# Editing a minibinder against a Trifolium GDSL esterase/lipase

The target is a GDSL esterase/lipase from Trifolium.

Target sequence: MPLRLYDNGGRKFEIAGVGLLGCCPVFRLKNKTECVVEVNYWSVQYNKGLQSMLKEWQSENEGIIYSYFDTYSAMSSLIQSPASYGFTEVKGACCGLGELNARAPCLPVSNLCPNRQDHVFWDQFHPTEAASRIFVDKIFDGSSTYTSPINMRQLVAA

Starting minibinder: DPVIIIGPFPFLDLFIEKFLDIGLGIEEIVEIVVKSDPNKKNQEEIKKRAREYVEKAVKAYYAR

The two are predicted to dock like this:
């Protein structure tokens, strides 16, 4: 609740958009292992609305400074150029069961992939630690491709 | 003013590493973690857990 946080003294905010959800393993199960375009369309529309809301929130509340992270674009980069980041598996989960290792969540009985470092997805929806390190790097030092109006390094210093 | 991170924190220890890299003090980092916790009940428990977590991450960071 952004308004409640402001009233309680919050001024500097790091906010992430929704990711490339249609490319998560659980959604690919419903589309012959391919990304679900309609889900990705909704992710884009949600993110557009979120960014408009953040701009209005800043204009209506004195002193707000924020950094928006374009999770969607960052995930897209990983999936479109996986070898550049050391990934070989962009569709399936490292931990799960069944098709794409994504029919079940990560449970004690789940199948673990042999190398989590080369998987983008950990389970049905979540990125691996390897992918998350890339996201955190982009959050802190990313260009306008991934962060706006400033990145988190700039936000902390502001 | 501390940064408030809105959203899930599946990689909180990665954020703490970055905060240490850019020179934030332990108290600043603890405040960020506390203010970013979506659970606003039991503030003293939240502060206690946040400090324990941050101190553990700091020890690991400097042990490298």

All the structures and binding effects described here were computed, and none was measured in a laboratory.

## The binder's strand and first helix

We begin with Asp1→Asn + Phe19→Val, a variant that ranked far lower than the starting design. In the parent sequence, Asp1 lay against the target's Arg11 and Lys12, while Phe19, on the binder's first helix, rested on the target's Phe140 and Met152. The variant could not be placed reliably on the target. It had given up both a negative charge beside basic residues and a large hydrophobic ring, and either loss might have mattered.

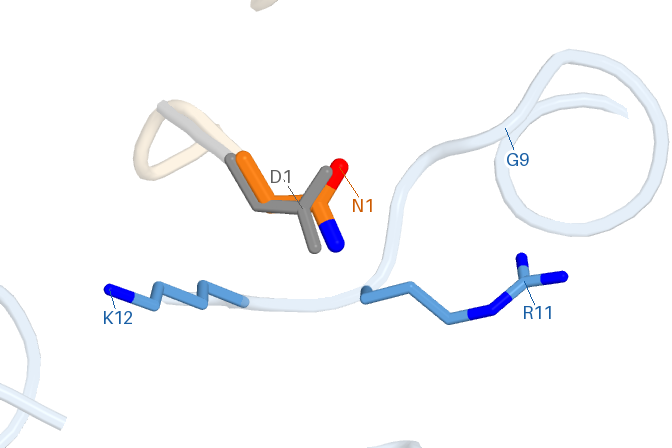
Asp1→Asn near the target's Gly9, Arg11 and Lys12, with the old side chain gray, the new one orange and target residues blue. Each close-up shows one of several predicted models, with close polar atoms joined by dashes; a bond that most other predictions lack is treated as absent in the text.

With Glu17→Ser, predicted affinity stayed about level. Glu17, also on the first helix, had formed a salt bridge with the target's Arg133, whereas the short serine made no lasting contact. That bridge apparently added little, perhaps because charges at a protein surface are already well served by water. The parent sequence stayed as it was.

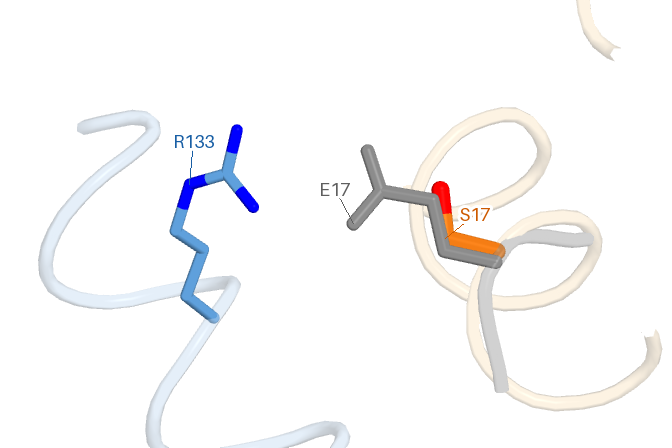
Glu17→Ser beside the target's Arg133.

Next came Ile5→Val, and predicted affinity fell. From the binder's strand, Ile5 had pressed against the target's Met152. Valine, one carbon shorter, only grazed the target's Met152 and Glu14, which suggests that isoleucine's extra reach was useful.

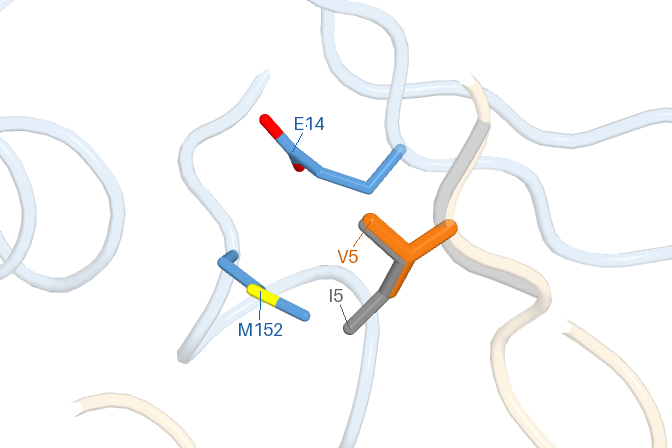
Ile5→Val with the target's Glu14 and Met152.

Phe19→Ile ranked far lower. The ring that had covered the target's Phe140 and Met152 was gone, and again no dependable binding arrangement emerged. Isoleucine is hydrophobic too, so that property alone seemed insufficient here. A change at position 19 could therefore account for the first variant's result, leaving the effect of Asp1→Asn unknown.

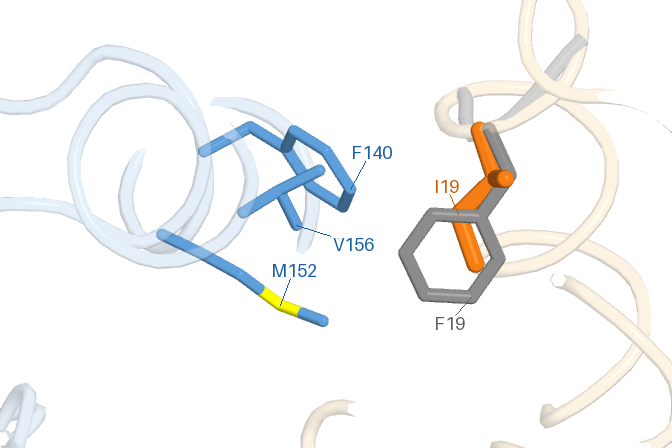
Phe19→Ile facing the target's Phe140, Met152 and Val156.

## Around the target's Ser132 and Arg133

For Pro10→Glu + Leu14→Tyr, predicted affinity rose. Both edits were in the binder's first helix, where position 10 had no stable contact with the target before or after. Leu14 had touched the target's Ser132 and Arg133, and tyrosine extended that footprint to Glu129 and Val136. A broad ring with a polar tip plausibly suits such a partly polar surface, although neither edit was tried alone.

Elsewhere, the binder's Gly7 gained a backbone hydrogen bond to the target's Glu14, its Pro8 reached the target's Ile139, and its Phe11 reached the target's Pro127. The binder's Phe15 lost touch with the target's Phe140. This variant became the parent sequence.

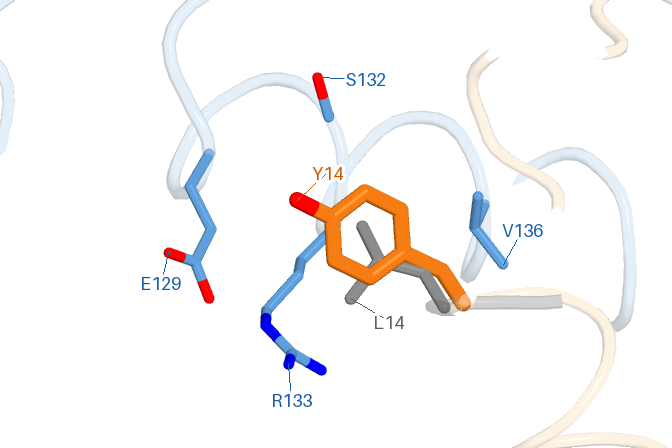
Leu14→Tyr among the target's Glu129, Ser132, Arg133 and Val136.

Glu17→Arg sent predicted affinity sharply lower. In place of a salt bridge, the binder now held a positive charge close to the target's Arg133. The new contacts of the binder's Gly7, Pro8 and Phe11 also vanished, while others appeared. Recall that serine had been tolerated here in the starting design: repulsion is a likelier explanation than the missing bridge.

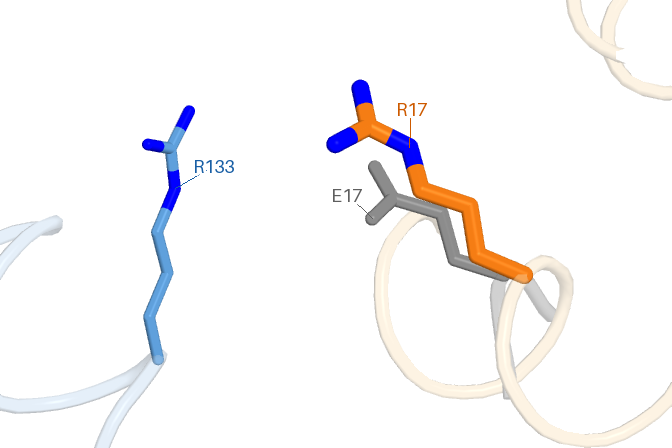
Glu17→Arg next to the target's Arg133.

With Phe11→Met, predicted affinity fell a long way. Near the start of the binder's first helix, Phe11 had nestled among the target's Pro127, Ser132, Phe135, Val136 and Ile139. Methionine kept only Ser132 and Val136, and contacts from the binder's strand and adjoining loop thinned as well. A slender, flexible chain probably could not fill this mostly hydrophobic site as the ring had.

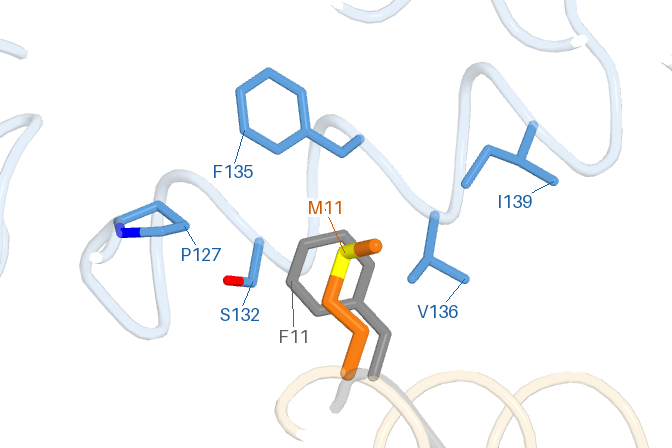
Phe11→Met with the target's Pro127, Ser132, Phe135, Val136 and Ile139.

Arg64→Gln, at the binder's C-terminus, ranked about the same as the parent sequence. Arginine had placed a like charge near the target's Arg133, and glutamine made no persistent contact. Removing that charge brought no evident benefit, perhaps because a chain end can move away more easily than a helix residue. The recently gained contacts of the binder's Gly7, Pro8 and Phe11 disappeared here too, hinting that they were dispensable. The edit was not kept.

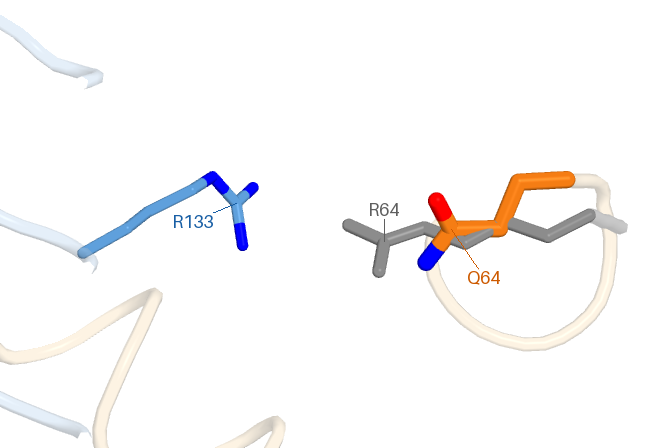
Arg64→Gln near the target's Arg133.

## Where the binder's strand meets its helix

Predicted affinity was higher with Pro8→Leu. In the loop after the binder's strand, proline had touched the target's Ala16 and Ile139, and leucine touched the same residues. The binder's Gly7 actually lost its hydrogen bond to the target's Glu14, so the contacts alone did not explain the gain. Leucine may have fitted this hydrophobic spot more snugly or freed the loop's backbone. It joined Glu10 and Tyr14 in the parent sequence.

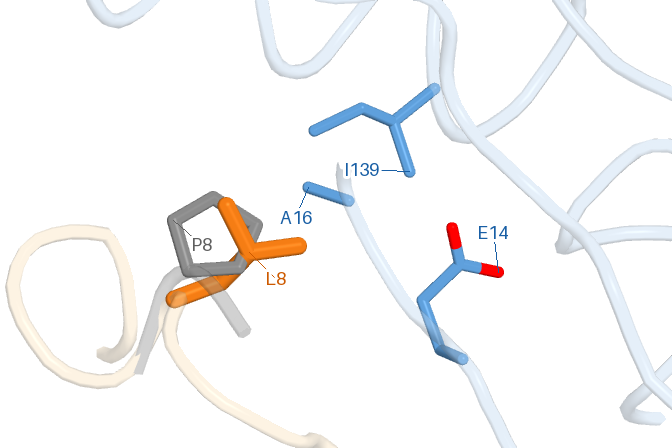
Pro8→Leu with the target's Glu14, Ala16 and Ile139.

Leu8→Phe + Phe11→Gly then ranked far lower. The binder's new Phe8 met the target's Phe135 instead of Ala16 and Ile139. Gly11, with no side chain, merely brushed the target's Val136, abandoning the rest of the site that Phe11 had filled. Glycine also tends to destabilize helices. Given the methionine result, losing Phe11 was a likely cause, and a ring at position 8 did not make up for it. The effect of Phe8 alone remained unknown.

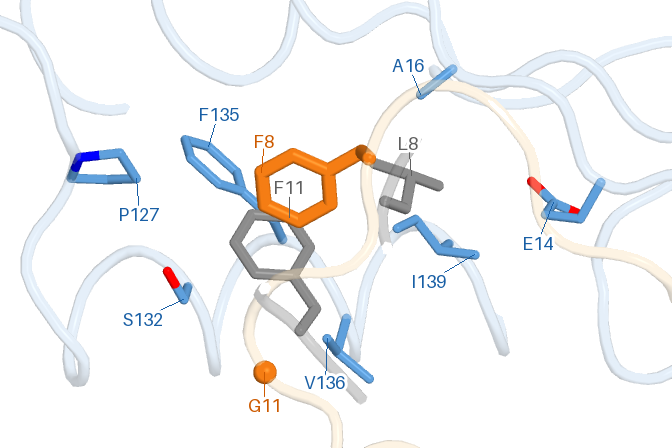
Leu8→Phe + Phe11→Gly with the target's Glu14, Ala16, Pro127, Ser132, Phe135, Val136 and Ile139.

For Ile6→Met + Glu17→Gln, predicted affinity was lower. On the binder's strand, methionine preserved isoleucine's backbone hydrogen bond to the target's Glu14 and its contacts with Leu5 and Ile15, and added the target's Phe13. Gln17 replaced the salt bridge to the target's Arg133 with a hydrogen bond. Since serine had been tolerated at 17, we might suspect the loss of a strand-favoring isoleucine, but this variant could not separate the edits.

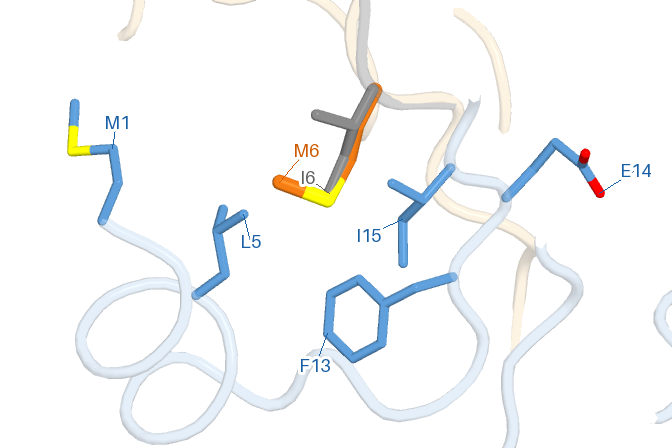
Ile6→Met with the target's Met1, Leu5, Phe13, Glu14 and Ile15.

Phe9→Arg raised predicted affinity. Neither side chain, at the start of the binder's first helix, held a contact with the target, and the binder's Ile6 even lost touch with the target's Leu5. The interface offered no explanation. One possibility is that a charged residue suited this position in the binder's own fold better than a hydrophobic ring. Arg9 was carried forward into the parent sequence.

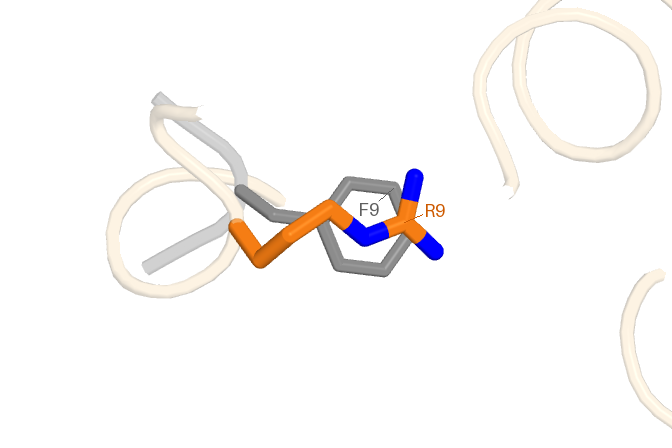
Phe9→Arg, with no target residue near enough to be drawn.

## The target's Phe140 patch, the paired strands and the binder's outer positions

With Phe19→Leu, predicted affinity fell. In this parent sequence, the binder's Phe19 spanned the target's Phe140, Met152 and Val156, whereas leucine reached only Phe140. As with isoleucine, a smaller aliphatic group seemed unable to stand in for the ring.

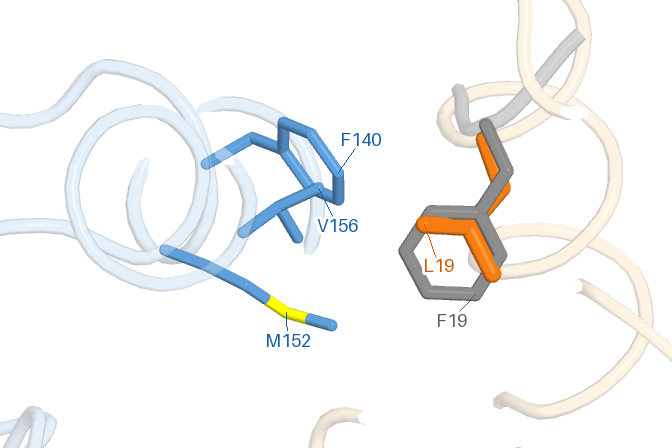
Phe19→Leu against the target's Phe140, Met152 and Val156.

A turn farther along the helix, Ile22→Val left predicted affinity essentially unchanged. The binder's Ile22 had touched the target's Phe140 and Val156, and valine retained Phe140 alone. This edge of the patch appeared more forgiving than position 19, but the parent sequence kept isoleucine.

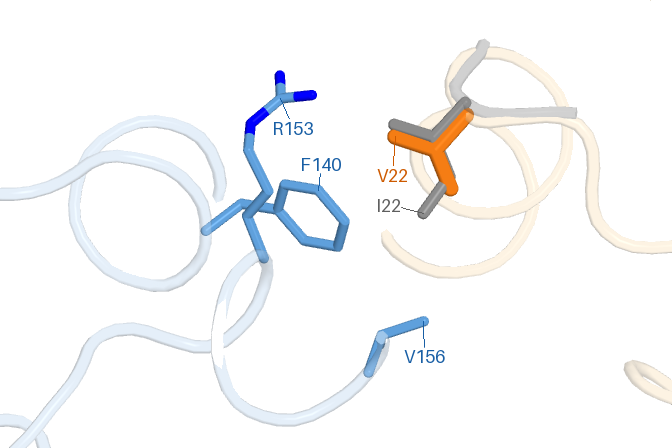
Ile22→Val with the target's Phe140, Arg153 and Val156.

Ala57→Val ranked level with the parent sequence. Position 57 lay in the binder's third helix, and neither residue engaged the target. The extra bulk was apparently accommodated without benefit, and the edit was left behind.

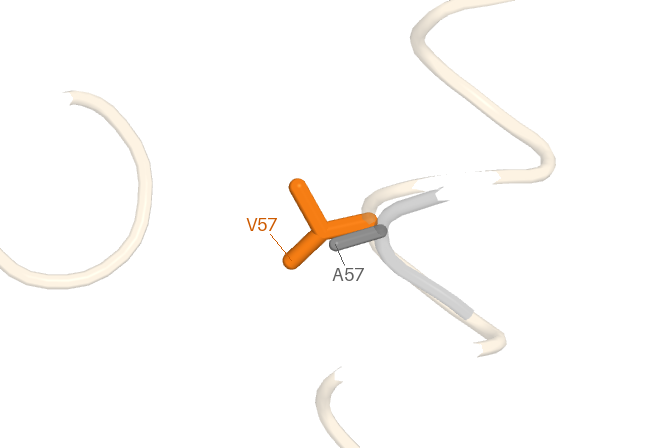
Ala57→Val, with no target residue within drawing distance.

Back on the binder's strand, Ile4→Phe gave lower predicted affinity. Ile4 had made backbone hydrogen bonds to the target's Lys12 and Glu14, pairing the strands, while its side chain lay on the target's Phe13. Phenylalanine kept all of this and added the target's Leu5 and Gly10. Notice that touching more of the target did not help. The ring may have been an awkward fit where a compact, branched side chain sat comfortably.

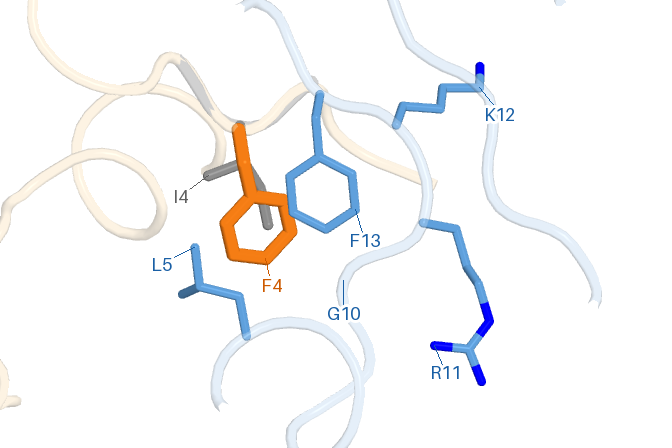
Ile4→Phe with the target's Leu5, Gly10, Arg11, Lys12 and Phe13.

Predicted affinity was far lower for Ile4→Ser. The backbone hydrogen bonds survived, as did contact with the target's Phe13. The binder's Asp1 even gained a salt bridge to the target's Arg11, and its Phe15 regained the target's Phe140. The contacts thus did not reveal the cause. Small, polar serine presumably buried less hydrophobic surface and supported the strand less well. Together with the phenylalanine result, this pointed to a need for both isoleucine's shape and its nonpolar character.

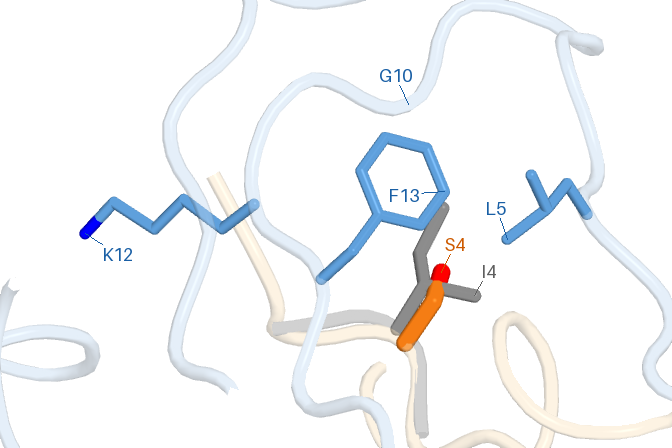
Ile4→Ser with the target's Leu5, Gly10, Lys12 and Phe13.

Phe19→Met ranked lower. Methionine made only glancing contact with the target's Phe140 and none with Met152 or Val156. The target's Phe140 also gained the binder's Phe15 as a partner and lost its Ile22. Valine, isoleucine, leucine and methionine had now all appeared here in lower-ranking variants, consistent with a patch that favors a broad, flat ring.

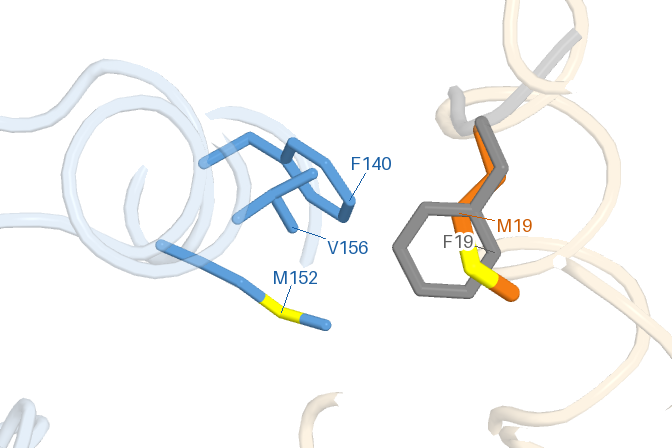
Phe19→Met facing the target's Phe140, Met152 and Val156.

With Ile22→Val + Asn39→Asp, predicted affinity held roughly steady. The binder's Val22 again kept the target's Phe140 and let go of Val156. Position 39, in a binder loop, formed no lasting target contact as either residue. Since Val22 alone had been neutral, the added charge seemed to matter little. Neither edit was adopted.

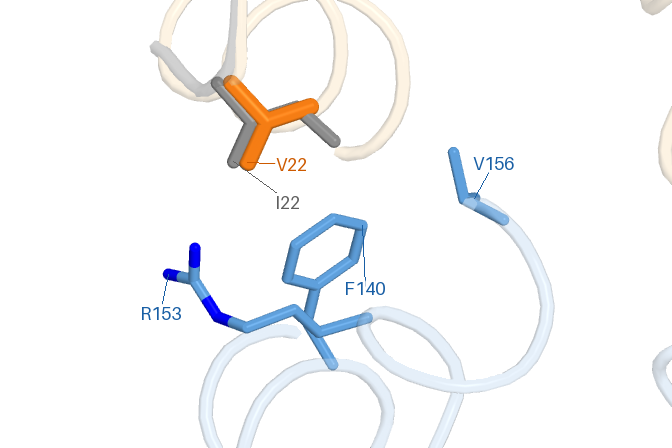
Ile22→Val with the target's Phe140, Arg153 and Val156.

## What this target wants from a binder

The best design carried Pro8→Leu + Phe9→Arg + Pro10→Glu + Leu14→Tyr. Its predicted affinity was far higher than that of the starting design, and its interface was modelled with confidence.

Final minibinder: DPVIIIGLREFLDYFIEKFLDIGLGIEEIVEIVVKSDPNKKNQEEIKKRAREYVEKAVKAYYAR

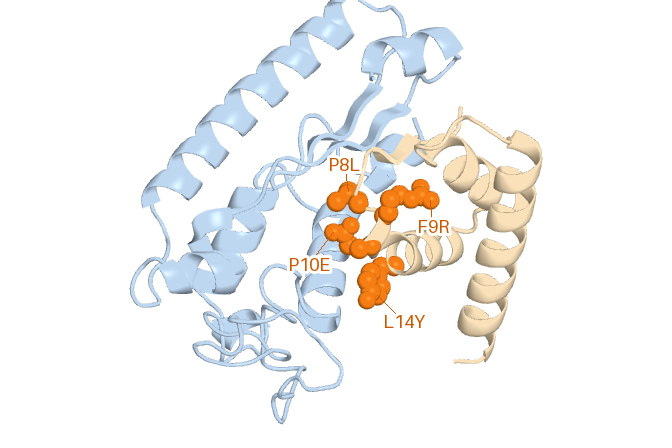
The whole final complex, with the target pale blue, the binder pale orange and the side chains that differ from the start as orange spheres.

The predictions favored a binder strand paired with the target's Lys12 to Glu14 through the backbone of Ile4 and Ile6. Isoleucine was preferred at binder position 4, over the target's Phe13, and at position 5, against its Met152. Leucine was preferred to proline in the following loop, beside the target's Ala16.

On the binder's helix, they favored aromatic rings: Phe11 in the site around the target's Phe135, Val136 and Ile139, and Phe19 across its Phe140, Met152 and Val156. Tyr14 lay along the target's Glu129 to Val136, though its gain was shared with Glu10. Arg9 was favored without touching the target.

The binder's Val3, Phe15 and Leu24 supplied further hydrophobic contacts, and its Lys18 formed a salt bridge with the target's Asp137, but none of these was varied. Binder position 22 accepted isoleucine or valine, and position 17 accepted glutamate or serine.

What the predictions disfavored was giving up the ring at binder position 11 or 19, shortening Ile5, putting a bulky ring or a small polar residue at position 4, and placing a positive charge at position 17, opposite the target's Arg133.